Q: The target is a phage tail assembly protein, or possibly one domain of it: MTTKKLPDYLKLNEQTGHIDITLARPLNVDGANVTVLRMREPTVADQEVAVDAAGSDASREIAMFANLCEVSPDQIRKMALRDYKRLQEAFVNFTI

The starting minibinder is: EEEEEEEEEEEERLDEILTMLYRLHFRVEMDKVKVLKENGEISEEVEEIFRAAKRVIVSFIYAVRELQ

Computed backbone of the complex, before any changes:
């Protein structure tokens, strides 16, 4: 299933393997308004950390995205839901 | 007017379904890693089951996005 075109808000860097996610609503990260989050490719170790984390599936997912994007879980929780869905979509594209 | 409100309500339902499908996909990935961690390995048969589950979830995601 490699024929589906990525949406315009997702940009894959084939050299580094990260995906840049353009946000519809800027996110405040340590006083700066960020309009693009960079999600690095998850490793097995990243997934093991998420498996060992306590909490709901939602909390584990948020922690995973925070780690991959190098922001805090609280910053992820403050995202617009439309932008959170963009992170979910980026994650799925790493595992196809 | 009424058509616009119905379209907005349908879009919200589709967004909710997508969020749930993406999270289900995340859950399947976590379960696969859990099997690998607990057993030290994962058989080809079990890995194929997880792969099939992910492919089904992804096909539902594509179908829902086609309605948007």
């Amino acid at each position: 299933m490699t024929t589906k075109k990525l949406p315009d808000y997702l940009k894959l860097n084939e050299q580094t393997g990260h995906i840049d996610i353009t946000l519809a609503r800027p996110l405040n990260v340590d006083g700066a308004n960020v309009t693009v989050l960079r999600m690095r490719e998850p490793t097995v170790a990243d997934q093991e950390v998420a498996v060992d984390a306590a909490g709901s599936d939602a909390s584990r997912e948020i922690a995973m995205f925070a780690n991959l994007c190098e922001v805090s879980p609280d910053q992820i929780r403050k995202m617009a839901l439309r932008d959170y869905k963009r992170l979910q979509e980026a994650f799925v594209n790493f595992t196809i | 007017e009424e058509e616009e409100e119905e379209e907005e309500e349908e879009e919200e339902r589709l967004d909710e379904i997508l969020t749930m499908l993406y999270r289900l996909h995340f859950r399947v990935e976590m379960d696969k890693v859990k099997v690998l961690k607990e057993n030290g390995e994962i058989s080809e048969e079990v890995e194929e089951i997880f792969r099939a589950a992910k492919r089904v979830i992804v096909s539902f995601i594509y179908a829902v996005r086609e309605l948007q």

A: Every structure and binding effect here is a computed prediction, not a measurement.

Q: Should changing the binder's leucine 18 to methionine be avoided?

A: Not necessarily; it is predicted to be neutral. Leu18, in the binder's first helix, rests against the target's Lys85, while the more flexible methionine finds no lasting contact. That touch seems to contribute little. The starting design remains the parent, the best so far.

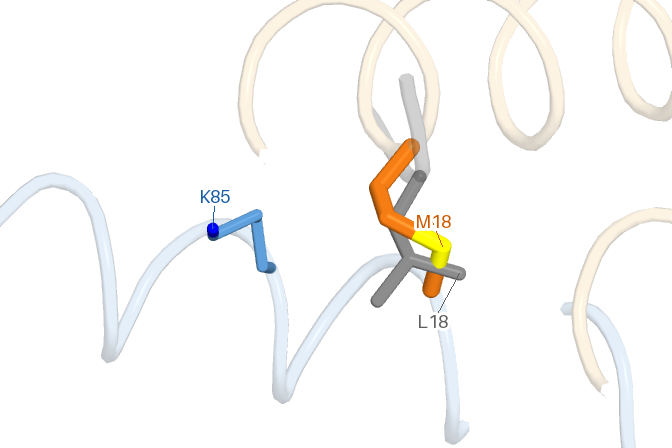
Leucine 18 to methionine beside Lys85, with the old side chain gray, the new one orange and the target's residues blue. Throughout, dashed lines are the polar contacts of just the one model drawn; some don't hold up in repeat predictions, and the text doesn't count them.

Q: Tell me what phenylalanine 26 to proline does to affinity.

A: It lowers predicted affinity sharply. Phe26 nestles among the target's Arg60, Glu61, Met64 and Phe91, and the proline candidate has no reliable placement on the target. Proline removes the ring and disrupts helical hydrogen bonding, and either could be responsible. Phe26 stays.

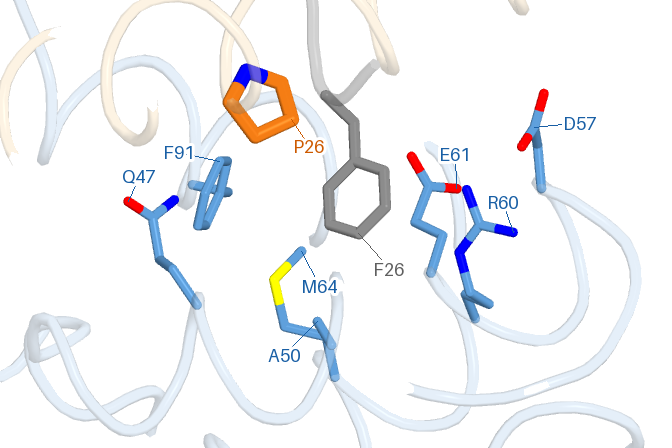
Phenylalanine 26 to proline, with target residues including Arg60, Glu61, Met64 and Phe91.

Q: Compared with the parent, does arginine 27 to glutamine improve binding?

A: No, predicted binding declines. Arg27 lies against the target's Asp57 and forms a salt bridge with it. Glutamine is uncharged and cannot make that bridge, which may be why the candidate's position on the target becomes uncertain. The change is dropped.

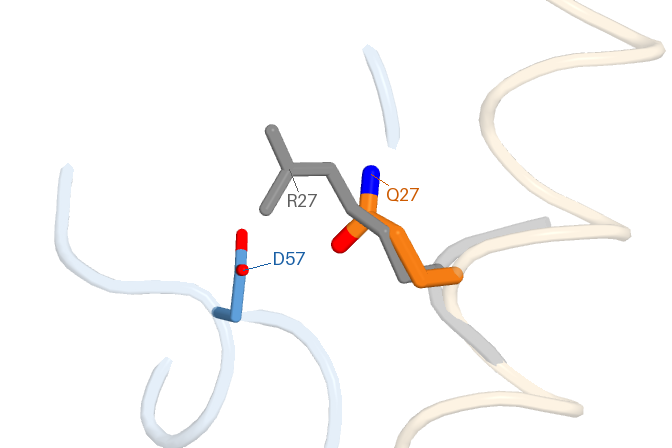
Arginine 27 to glutamine near the target's Asp57.

Q: Is the threonine 19 to serine candidate worse at binding than the parent?

A: No, they are predicted to be comparable. Thr19 only grazes the target's Lys85 and Gln88, so there is probably little to lose when the smaller serine falls out of contact. The binder's His25 gains a contact with the target's Phe91, but the parent stands.

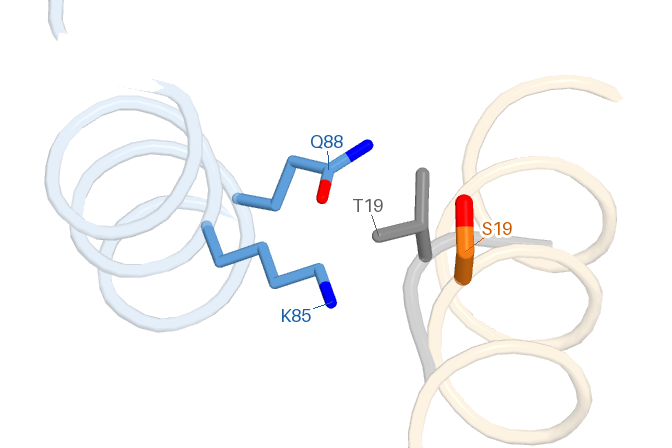
Threonine 19 to serine near the target's Lys85 and Gln88.

Q: Before I order threonine 19 to valine, does it hurt binding?

A: No, it is predicted to help. Valine replaces threonine's hydroxyl with a methyl, settles against the target's Leu81 and Lys85, and has a backbone hydrogen bond with Gln88. A nonpolar side chain plausibly suits the leucine and the lysine's hydrocarbon stem better than threonine or serine does. Elsewhere, the binder's Glu29 gains a hydrogen bond to the target's Gln47, and its Met30 leaves the target's Ala50. This becomes the parent.

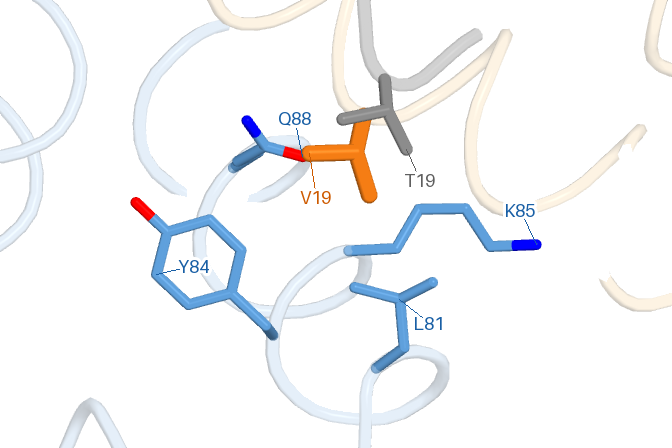
Threonine 19 to valine with the target's Leu81, Tyr84, Lys85 and Gln88.

Q: Should I avoid combining glutamate 12 to methionine, arginine 23 to proline and glutamine 68 to threonine?

A: Yes, predicted binding drops steeply, and no dependable pose emerges. In the parent, Glu12 has no stable contact and Gln68 just brushes the target's Lys85. Arg23, however, lies against the target's Asp57 and Ala58, forms a salt bridge with Glu61 and hydrogen-bonds to Tyr84. Proline in its place, within the helix, is the likeliest cause, though this candidate cannot separate the changes. None is kept.

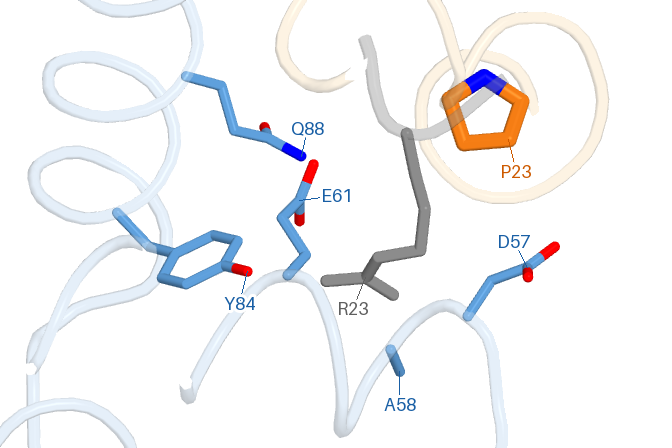
Arginine 23 to proline, overlaid on the parent's pose, with the target's Asp57, Ala58, Glu61 and Tyr84.

Q: What does arginine 27 to histidine do to affinity?

A: It lowers it in the predictions. Histidine still touches the target's Asp57, but a hydrogen bond replaces the salt bridge. Histidine is mostly uncharged, so this result and the glutamine one both suggest that the aspartate favors a long, positive partner. Arg27 stays.

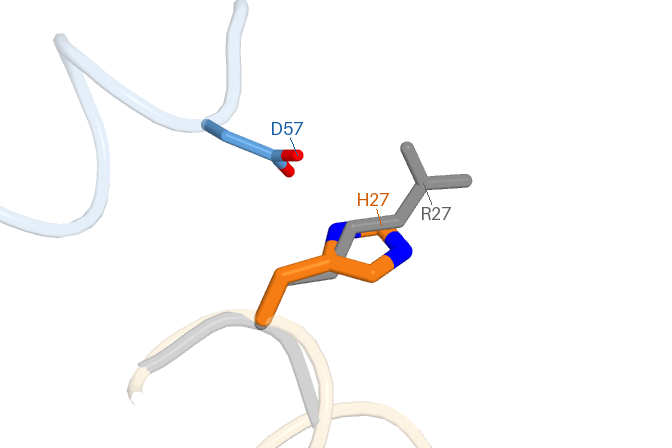
Arginine 27 to histidine beside the target's Asp57.

Q: Does glutamate 29 to histidine improve on the parent?

A: Yes, modelled binding improves. Histidine keeps glutamate's hydrogen bond to the target's Gln47 and its contact with Thr95, and also reaches Phe91. A largely neutral ring probably suits that aromatic neighbor better than a carboxylate does. The binder's Met30 also picks up the target's Met64. His29 is carried forward.

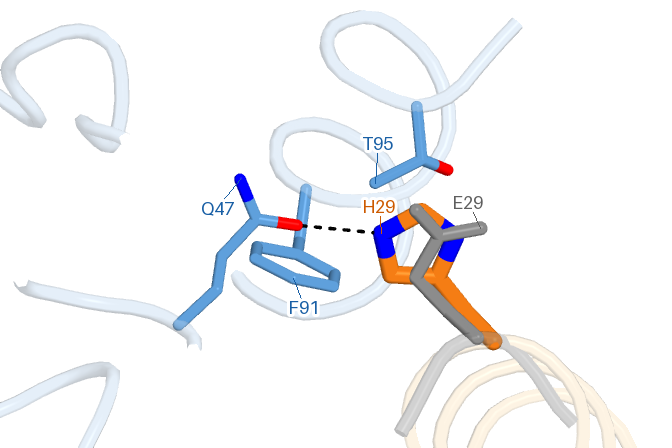
Glutamate 29 to histidine with the target's Gln47, Phe91 and Thr95.

Q: Is a candidate with glutamate 16 to valine, tyrosine 62 to aspartate and arginine 65 to lysine worse than the parent?

A: No, it is predicted to be better. Position 16 only skims the target's Leu81 before and after, and neither residue at 62, in the second helix, holds a contact here. Lys65 preserves arginine's salt bridge with the target's Glu89 but loses its hydrogen bond to Tyr9. These contacts don't explain the gain, and no single change can take the credit. All three enter the parent.

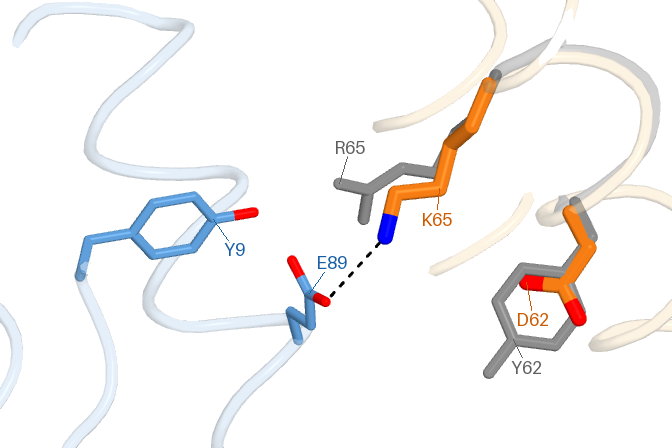
Arginine 65 to lysine and tyrosine 62 to aspartate, with the target's Tyr9 and Glu89.

Q: Before valine 19 to proline goes on the order sheet, does it hurt binding?

A: Yes, predicted binding suffers badly. Proline retains the contacts with the target's Leu81 and Lys85 and the backbone hydrogen bond with Gln88, losing only a contact that Val19 now makes with Tyr84. That seems too little for so large a fall, so strain in the helix may be the cause. Val19 stays.

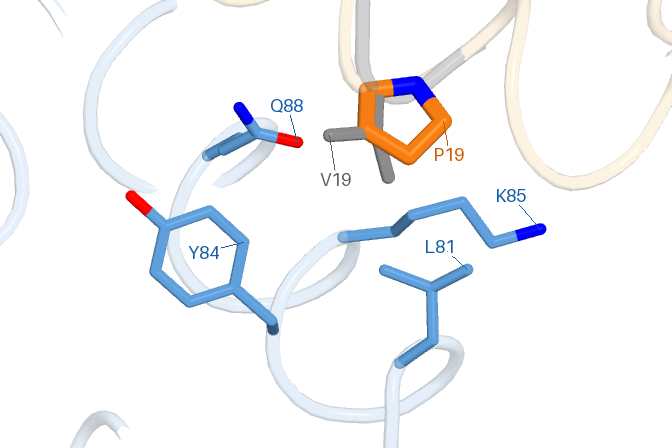
Valine 19 to proline with the target's Leu81, Tyr84, Lys85 and Gln88.

Q: Should leucine 18 to phenylalanine, histidine 25 to glutamine and arginine 27 to histidine be avoided as a set?

A: Yes, predicted binding falls a long way, leaving no trustworthy pose. In the parent, Leu18 touches the target's Lys85, His25 its Val92, and Arg27 pairs with its Asp57. His27 was already a setback alone. The other changes may add to the damage, but their shares are unknown. The set is discarded.

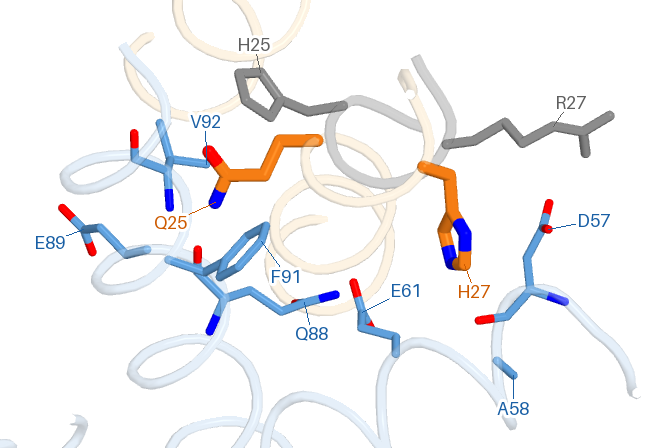
Arginine 27 to histidine and histidine 25 to glutamine, overlaid on the parent's pose, with target residues including Asp57, Phe91 and Val92.

Q: Tell me how histidine 25 to tyrosine affects affinity.

A: It raises predicted affinity. His25 touches only the target's Val92, whereas tyrosine also lies against Phe91 and Ile96. It hydrogen-bonds to Thr95 and to the backbone of both Thr95 and Ile96. A larger ring with a polar tip seems well matched to the target's C-terminal end, where nonpolar side chains adjoin available backbone groups. Although the binder's Met30 loses touch with the target's Val51, this is the new parent.

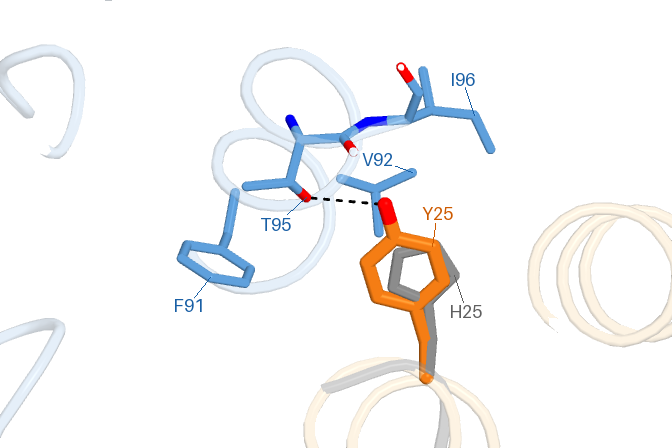
Histidine 25 to tyrosine with the target's Phe91, Val92, Thr95 and Ile96.

Q: Do leucine 36 to isoleucine, serine 43 to threonine and valine 56 to alanine together improve binding?

A: No, predicted binding is on a par with the parent's. These sit in the first helix, the connecting loop and the second helix, and none engages the target steadily before or after. The binder's Val19 regains a contact with the target's Lys85, to no evident benefit. The parent is retained.

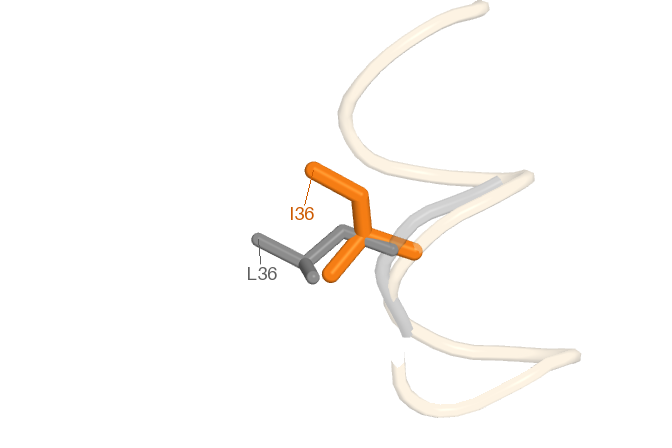
Leucine 36 to isoleucine, with no target residue close enough to draw.

Q: Is the tyrosine 22 to arginine candidate a weaker binder than the parent?

A: Yes, it is predicted to be weaker. Tyr22 spreads across the target's Lys85, Gln88, Glu89 and Val92. Arginine adds a salt bridge with Glu89 and keeps Gln88, but gives up Lys85 and Val92. The binder's Leu18 also loses the target's Lys85, and its Val19 loses Tyr84. The ring's broad coverage appears to be worth more than the charge pair, so Tyr22 stays.

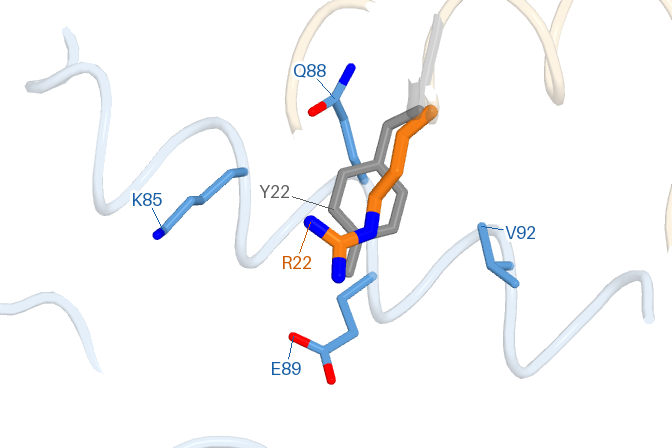
Tyrosine 22 to arginine with the target's Lys85, Gln88, Glu89 and Val92.

Q: Before I order glutamate 3 to threonine, does it harm binding?

A: No, it is expected to be essentially neutral. Neither side chain holds on to the target from this early part of the first helix. A salt bridge the parent shows between the binder's Asp62 and the target's Lys4 disappears at no apparent cost. The change is not adopted.

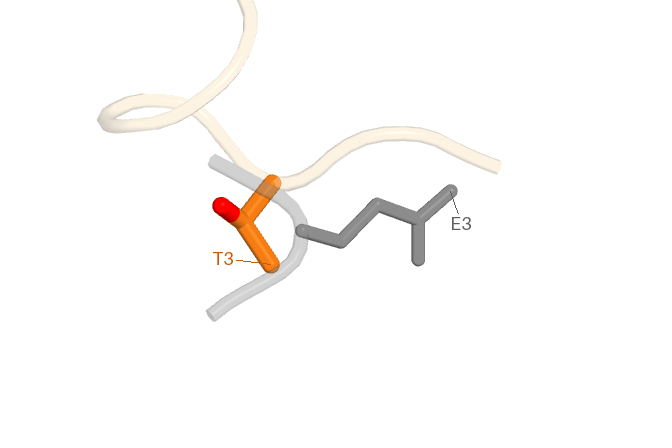
Glutamate 3 to threonine, with no target residue within drawing range.

Q: Should arginine 23 to leucine be avoided?

A: Yes, predicted binding drops heavily, and the candidate cannot be placed reliably. Leucine can replace neither the salt bridge with the target's Glu61 nor the hydrogen bond to Tyr84. Since leucine is comfortable in helices, the loss points to arginine's charge and reach, which the earlier proline also removed. Arg23 stays.

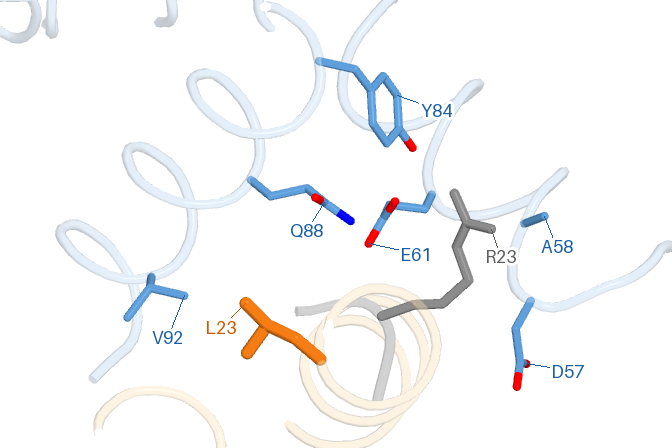
Arginine 23 to leucine, overlaid on the parent's pose, with the target's Asp57, Ala58, Glu61 and Tyr84.

Q: Which design is best overall?

A: The parent that gained Tyr25, which also carries Val16, Val19, His29, Asp62 and Lys65. It is predicted to bind far better than the start, with a confidently modelled interface. Its sequence is: EEEEEEEEEEEERLDVILVMLYRLYFRVHMDKVKVLKENGEISEEVEEIFRAAKRVIVSFIDAVKELQ

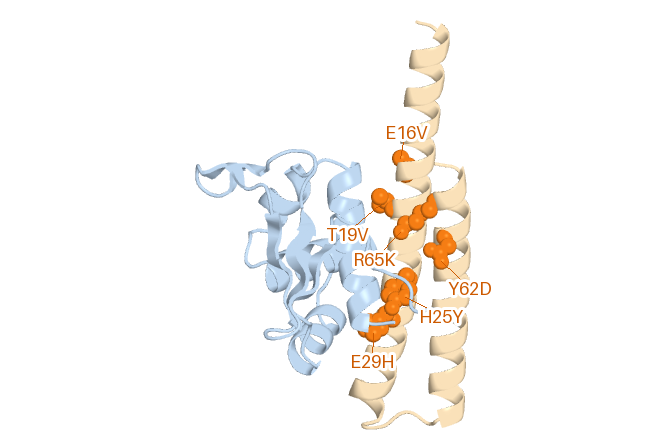
The final complex, with the target pale blue, the binder pale orange and side chains that differ from the start as orange spheres.

Q: What does this target want from a binder?

A: The predictions favor an interface carried by one face of the first helix. They favor arginines at binder positions 23 and 27, paired with the target's Glu61 and Asp57, and a small nonpolar valine at 19, against its Leu81 and Tyr84. Rings suit the rest of the center: Tyr22 across the target's Lys85 to Val92, Phe26 by its Met64 and Phe91, and Tyr25 and His29 combining packing with hydrogen bonds around its Phe91 and Thr95.

Around the edges, the binder's Asp15, Lys37 and Lys65 form salt bridges with the target's Lys85, Asp52 and Glu89, though their individual worth is untested. The predictions disfavor proline in the binding helix, uncharged replacements for either arginine, and trading Tyr22's ring for a positive charge.